Nanobody mutants against an RNase A-like domain-containing protein from Enterobacterales

Target sequence: MARHIGQTDEQMIARLGVPKAPARASTFYNIRHAELLISDALSVKGHQIESALKYMQPGSRLRLDHRFNISTGRYIDKGTTSFKKSFGLRVIIEAKKLGDKTYYIVTAYPVP

Starting nanobody, numbered sequentially along the chain: QVKLEESGGGLVQAGGSLRLSCAASERSVIKMNTAWFRQAPGAEREFVAVIRRRGDSTYYADSVKGRFTISRDNAKVTVYLQMNNLKREDTAVYFCAVNDDDDVDYDDDDFYYWGQGTQVTVSS

Structure prediction before any mutation:
Amino acid sequence: MARHIGQTDEQMIARLGVPKAPARASTFYNIRHAELLISDALSVKGHQIESALKYMQPGSRLRLDHRFNISTGRYIDKGTTSFKKSFGLRVIIEAKKLGDKTYYIVTAYPVP
Amino acid sequence: QVKLEESGGGLVQAGGSLRLSCAASERSVIKMNTAWFRQAPGAEREFVAVIRRRGDSTYYADSVKGRFTISRDNAKVTVYLQMNNLKREDTAVYFCAVNDDDDVDYDDDDFYYWGQGTQVTVSS
Repeated sequence: MARHIGQTDEQMIARLGVPKAPARASTFYNIRHAELLISDALSVKGHQIESALKYMQPGSRLRLDHRFNISTGRYIDKGTTSFKKSFGLRVIIEAKKLGDKTYYIVTAYPVP
Repeated sequence: QVKLEESGGGLVQAGGSLRLSCAASERSVIKMNTAWFRQAPGAEREFVAVIRRRGDSTYYADSVKGRFTISRDNAKVTVYLQMNNLKREDTAVYFCAVNDDDDVDYDDDDFYYWGQGTQVTVSS
């Protein structure tokens, strides 16, 4: 999660320069923005989450993708020189207890 | 919903070889990053190898580099882990996992579709 919050251009370029590098580096603008975006997405997807959690085994994960009409952050693709604005958000949640409808957030990051 | 099934585990003598398979329920998996993780008793799950969705490039943990090879068969929608020169330290449950995003460091937290695991036991 921290690798996706308030990262500078230099930090993201460095992340792309190591042997285990991702194909893209992305960052939320700051933690307050990330928290608001995640909260909004989870609220909007409440029924989807509740329905999925009803039958999920503890420890299993669900990917949630949500689009905004405002920028979620910035990203750069490996092998390019231009940073771009993102408008998507991905949140990974993990079921805590069968039938409990409780979960925790494993990670979240902006997506194009 | 993507379902993954590992197979090919078993008991093998040190120095021996095994090939693990990760078969996927959806053809979409051939365009995803596929990684193998392993977990020994009492240990945290650790990264072993990944074959990336872009260009099928690979990366290996230092402990297995040169001994293990990850590969993909798109026709069978299956990813393989060829494990050669096995050591007692390789004893673990092996899991395959996938994700379809470019912004991942291939850590445990980056993967959301997981198989149930297959046991590999290396005896002396």

Nothing here was measured, and all structures and outcomes are computational predictions.

The first mutant changed R to F at position 52, in the nanobody's CDR2, and the thing to know is that it weakened the predicted interaction. R52 had hydrogen bonded to the backbone of target P19, whereas the phenylalanine, with no side-chain donor, only grazed target K20 and A21. Binder Y106 gained contact with target P22, but salt bridges from binder D101, D107 and D108 to target R24, K20 and R61, respectively, disappeared. Losing the hydrogen bond may have unsettled neighboring CDR3. The starting sequence remained the working design.

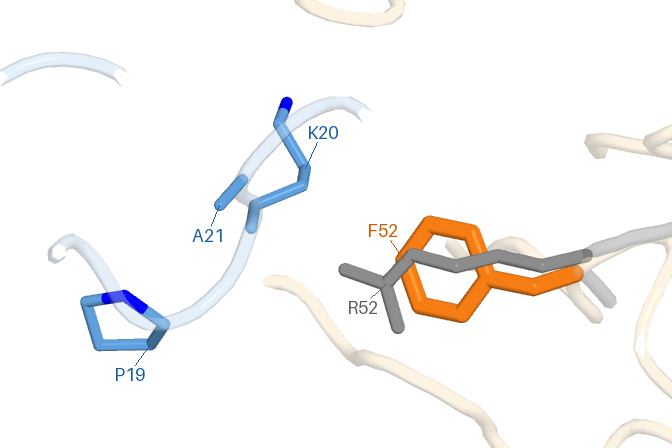
R to F at position 52 near target P19, K20 and A21, with the old side chain gray, the new one orange and target residues blue. Dashes in these pictures mark polar contacts in a single prediction; the text goes by what most predictions agree on, which may be fewer bonds.

When D to R at position 102, in CDR3, was introduced into the working design, predicted binding declined sharply. D102 had lain against target A23 and R24, hydrogen bonding with them backbone to backbone and forming a salt bridge with R24. The mutant could not be placed reliably on the target. Repulsion between the new arginine and target R24 was a likely cause, and D102 stayed.

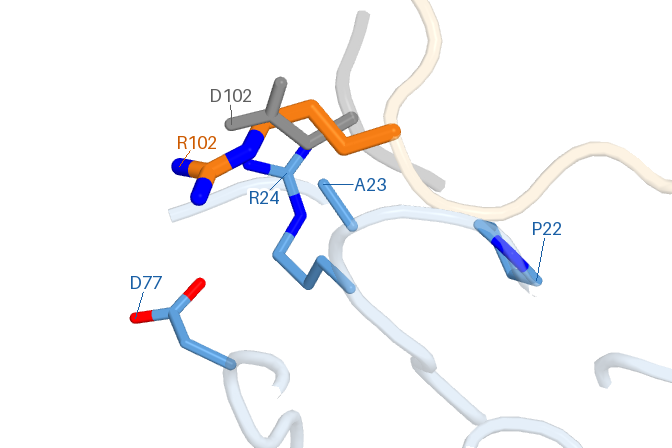
D to R at position 102, with target P22, A23, R24 and D77.

The mutant with D to E at position 103, set against the working design, was predicted to be a much weaker binder. This CDR3 aspartate had formed a salt bridge with target R15, rested on R24 and A25, and hydrogen bonded to the side chain and backbone of S26. With glutamate, no dependable binding mode emerged. Since the charge was unchanged, the extra methylene probably pushed the carboxylate out of register with its partners. The mutation was dropped.

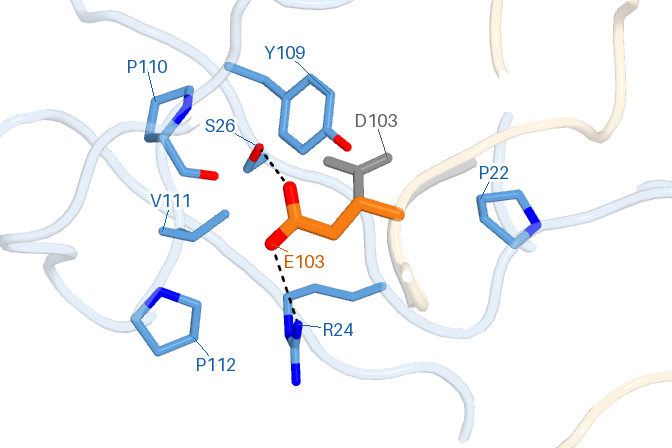
D to E at position 103, with target R24, S26, Y109 and nearby residues.

With Y to V at position 106, also in CDR3, modelled recognition of the target was far poorer than in the working design. Y106 had leaned against target K20, and the valine mutant's position on the target was uncertain. An aromatic ring offers a broad face to a lysine side chain, which a short, branched residue presumably could not replace. Tyrosine was retained.

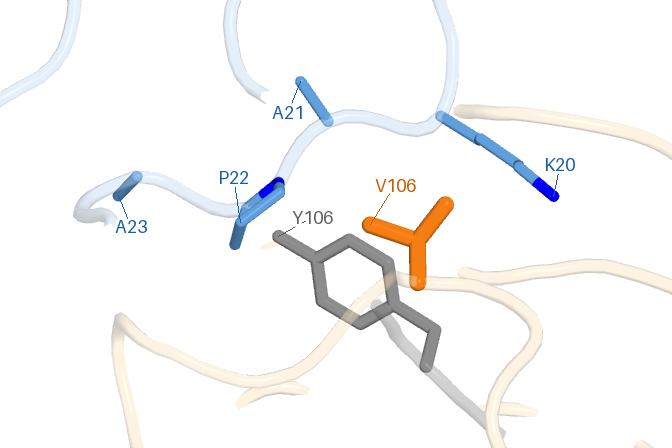
Y to V at position 106, with target K20, A21, P22 and A23.

It seemed that D to W at position 110 left predicted affinity much lower. D110, in CDR3, had paired its charge with target R3, and the mutant yielded no trustworthy complex. Tryptophan removed the charge and added considerable bulk, either of which could have been responsible. The working design was unchanged.

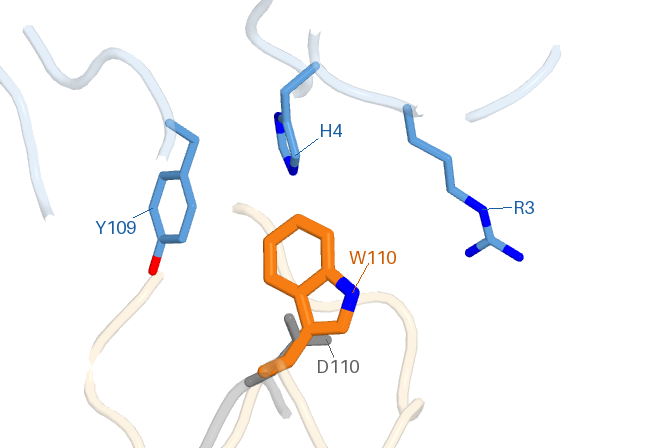
D to W at position 110, with target R3, H4 and Y109.

The thing to know about Y to A at position 112 was that it strengthened the computed interaction. Y112, late in CDR3, had sat against target R63 and I92 and hydrogen bonded to R90. Alanine still touched R63 and I92 but gave up the hydrogen bond, and binder D101 lost its salt bridge with target R90. These losses did not explain the gain, though a smaller residue may have relieved crowding. This mutant became the working design.

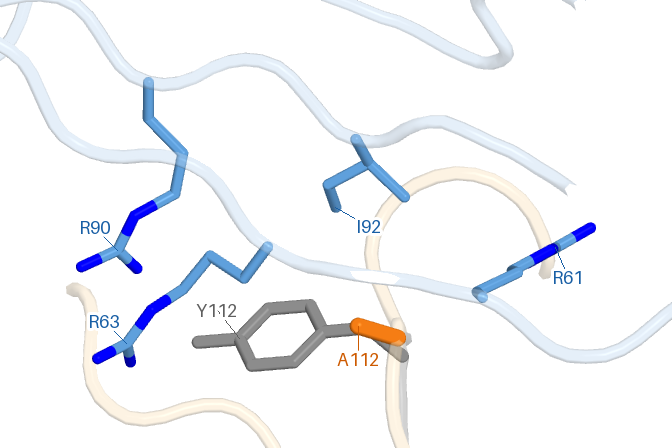
Y to A at position 112, with target R61, R63, R90 and I92.

When D to M at position 105 was added to the new working design, predicted binding fell steeply. This CDR3 aspartate had rested on target R3 and formed salt bridges with R3 and R15. The methionine mutant had no reliable placement, plausibly because a neutral, hydrophobic side chain could not offset the neighboring positive charges. D105 was kept.

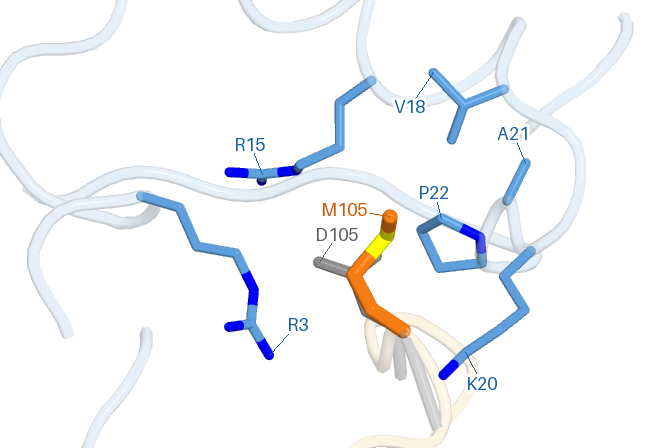
D to M at position 105, with target R3, R15, K20 and nearby residues.

Compared with the working design, the mutant with D to E at position 108 was a roughly equivalent binder in the predictions. D108, in CDR3, had engaged target R61 through a backbone hydrogen bond and a salt bridge, and glutamate kept only the backbone bond. Meanwhile, binder D109 picked up a salt bridge with target R61, and binder framework residue R45 no longer sat close to that like charge. These shifts may have offset the loss. The mutation was not carried forward.

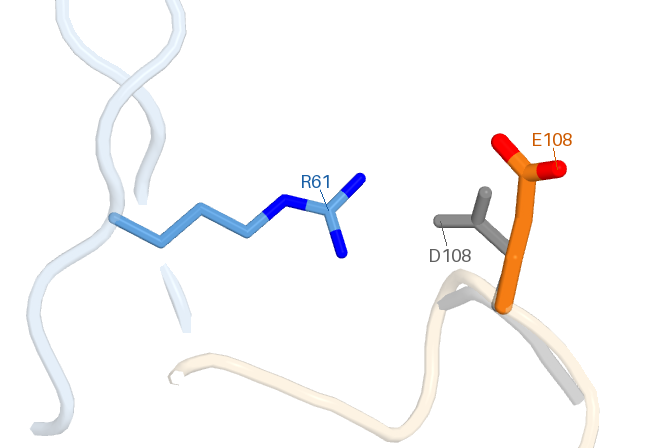
D to E at position 108, with target R61.

With D to F at position 103, predicted recognition was far poorer than in the working design. The ring spread across target R24, A25, S26, Y75, Y109, V111 and P112, and the residue's backbone hydrogen bonded to R15. However, the aspartate's salt bridge with target R15 and its hydrogen bonds to S26 were gone. Binder D101 traded target R24 for R90, binder D100 lost its salt bridge with R90, and binder D105 stopped resting on target R3. Together with the glutamate result, this suggested that the site needed a short acid with precise geometry, for which broader contact was no substitute. D103 stayed.

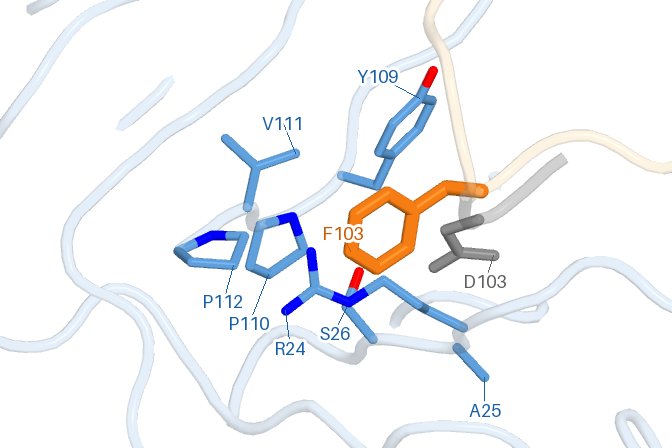
D to F at position 103, with target R24, A25, S26, Y109 and nearby residues.

D to K at position 100 appeared to leave computed affinity much lower. D100, early in CDR3, had formed salt bridges with target R63 and R90, and the mutant could not be positioned with confidence. Lysine would have brought a positive charge up to those arginines, probably turning attraction into repulsion. The mutation was discarded.

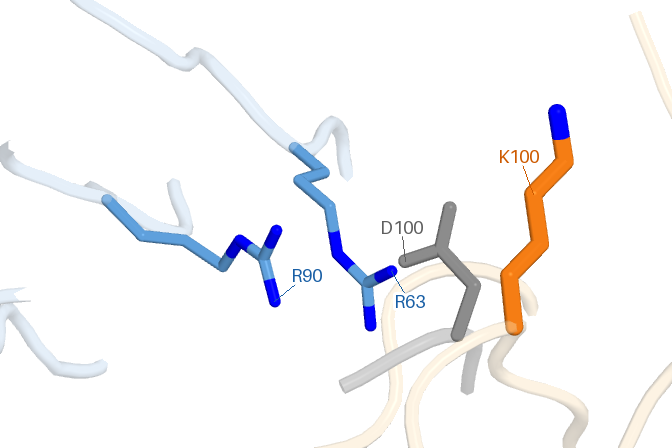
D to K at position 100, with target R63 and R90.

The main point about R to F at position 54, in CDR2, was that it greatly weakened the predicted interaction. R54 had only brushed target A23, and phenylalanine made no persistent contact. Binder D101 gained a salt bridge with target R90, and the backbone of binder D105 hydrogen bonded to target K20. The contacts did not account for so large a drop. R54 was retained.

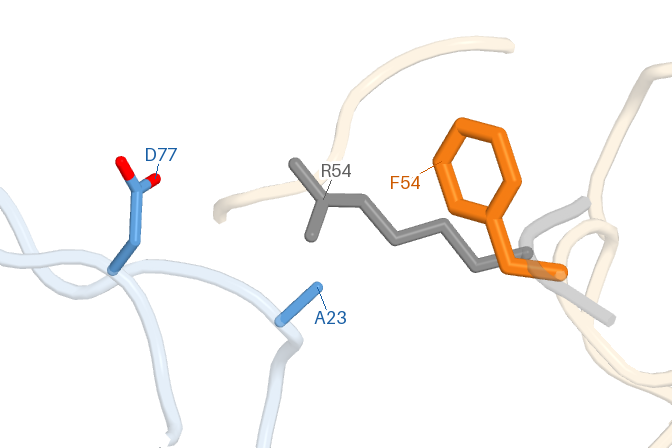
R to F at position 54, with target A23 and D77.

When D to W at position 110 was tried again, now in the working design carrying A112, modelled binding again declined sharply. The aspartate had still been paired with target R3, and the tryptophan mutant again lacked a credible binding mode. The smaller residue at binder position 112 had evidently not made the exchange tolerable, and D110 stayed.

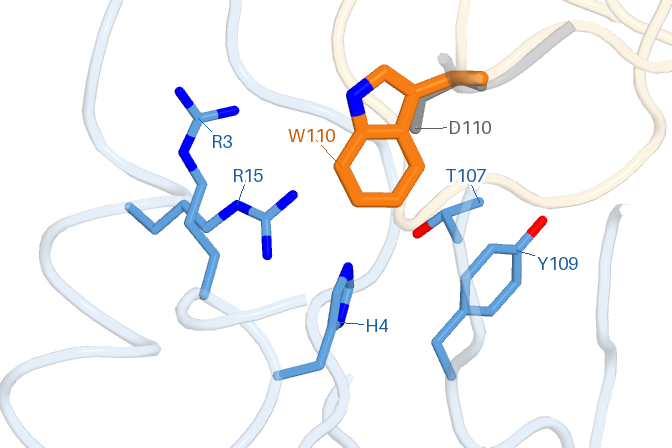
D to W at position 110, with target R3, H4, R15, T107 and Y109.

The mutant with V to T at position 104, set against the working design, was predicted to be a stronger binder. V104, in CDR3, had lightly touched target P22, and threonine lightly touched P22 and R15. Binder D101 switched its salt bridge from target R24 to R90. Threonine has nearly the shape of valine, and its hydroxyl may have suited these charged surroundings better, although such faint contacts left the cause unclear. The mutation joined A112 in the working design.

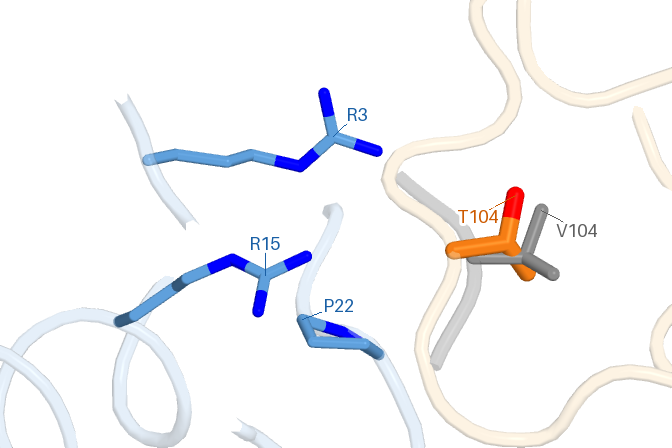
V to T at position 104, with target R3, R15 and P22.

With D to N at position 109, computed recognition improved over the working design. This CDR3 aspartate had formed a salt bridge with target R61 and lain against V106. Asparagine kept the V106 contact and met R61 with a hydrogen bond instead. A neutral amide may have been easier to bury beside the valine, or may have eased repulsion within the binder's run of aspartates. The mutation was carried forward with T104 and A112.

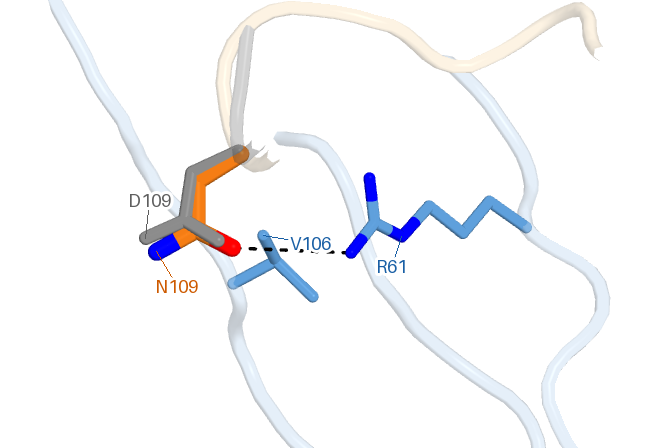
D to N at position 109, with target R61 and V106.

It seemed that Y to I at position 106 left predicted affinity far lower. The tyrosine had still been resting on target K20, and the isoleucine mutant gave no convincing complex. As with valine, a branched aliphatic side chain did not stand in for it, suggesting that hydrophobicity alone was insufficient and that the ring, its reach or its hydroxyl mattered. Y106 was kept.

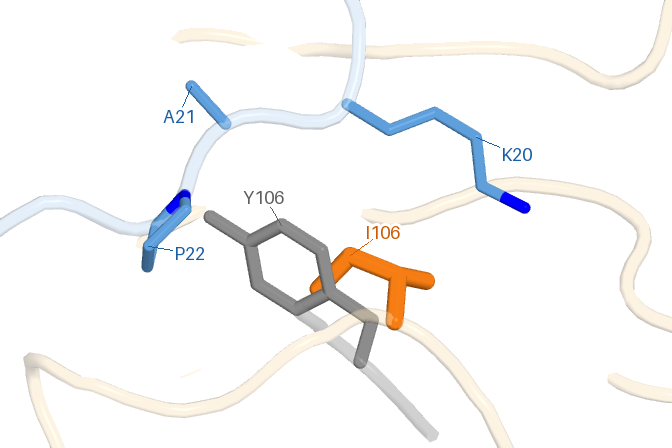
Y to I at position 106, with target K20, A21 and P22.

The thing to know about Y to I at position 113 was that it left the predicted interaction essentially alone. Y113, at the end of CDR3, had only skimmed target R63, and isoleucine made no lasting contact, so there was probably little to lose. The mutation was not adopted.

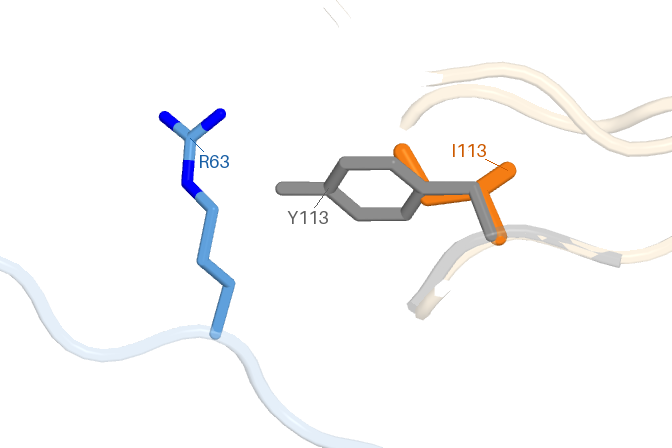
Y to I at position 113, with target R63.

The best design overall combined V to T at position 104, D to N at position 109 and Y to A at position 112. It had a confidently modelled interface and was predicted to bind far better than the starting nanobody.

Final sequence: QVKLEESGGGLVQAGGSLRLSCAASERSVIKMNTAWFRQAPGAEREFVAVIRRRGDSTYYADSVKGRFTISRDNAKVTVYLQMNNLKREDTAVYFCAVNDDDDTDYDDNDFAYWGQGTQVTVSS

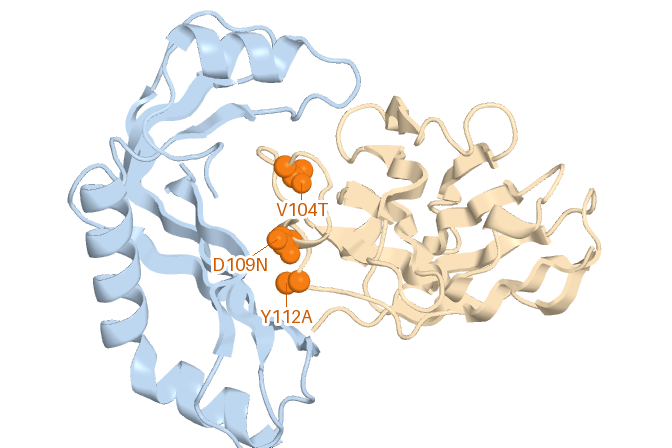
The whole final complex, with the target pale blue, the binder pale orange and side chains that differ from the start as orange spheres.

The predictions favored an acidic CDR3 laid across the target's arginine-rich surface. The interface relied on binder D100 facing target R63 and R90, D102 facing R24, D103 facing R15 and S26, D105 facing R3 and R15, and D110 facing R3. Binder D101 and D107 added salt bridges but were never mutated. Around target P19 and K20, the predictions preferred tyrosine at binder position 106 and a hydrogen-bonding arginine at 52, with framework F47 and CDR2 Y59 supplying untested packing. They also favored threonine at binder position 104, a neutral amide at 109 beside target R61 and V106, and a small residue at 112 against target I92. Binder position 108 tolerated glutamate, and 113 tolerated isoleucine.

The predictions argued against reversing the charge at binder position 100 or 102, putting hydrophobic residues at 103, 105 or 110, lengthening the acid at 103, and using branched aliphatic residues at 106. They also disfavored phenylalanine in place of binder R52 or R54, even though R54 scarcely contacted the target.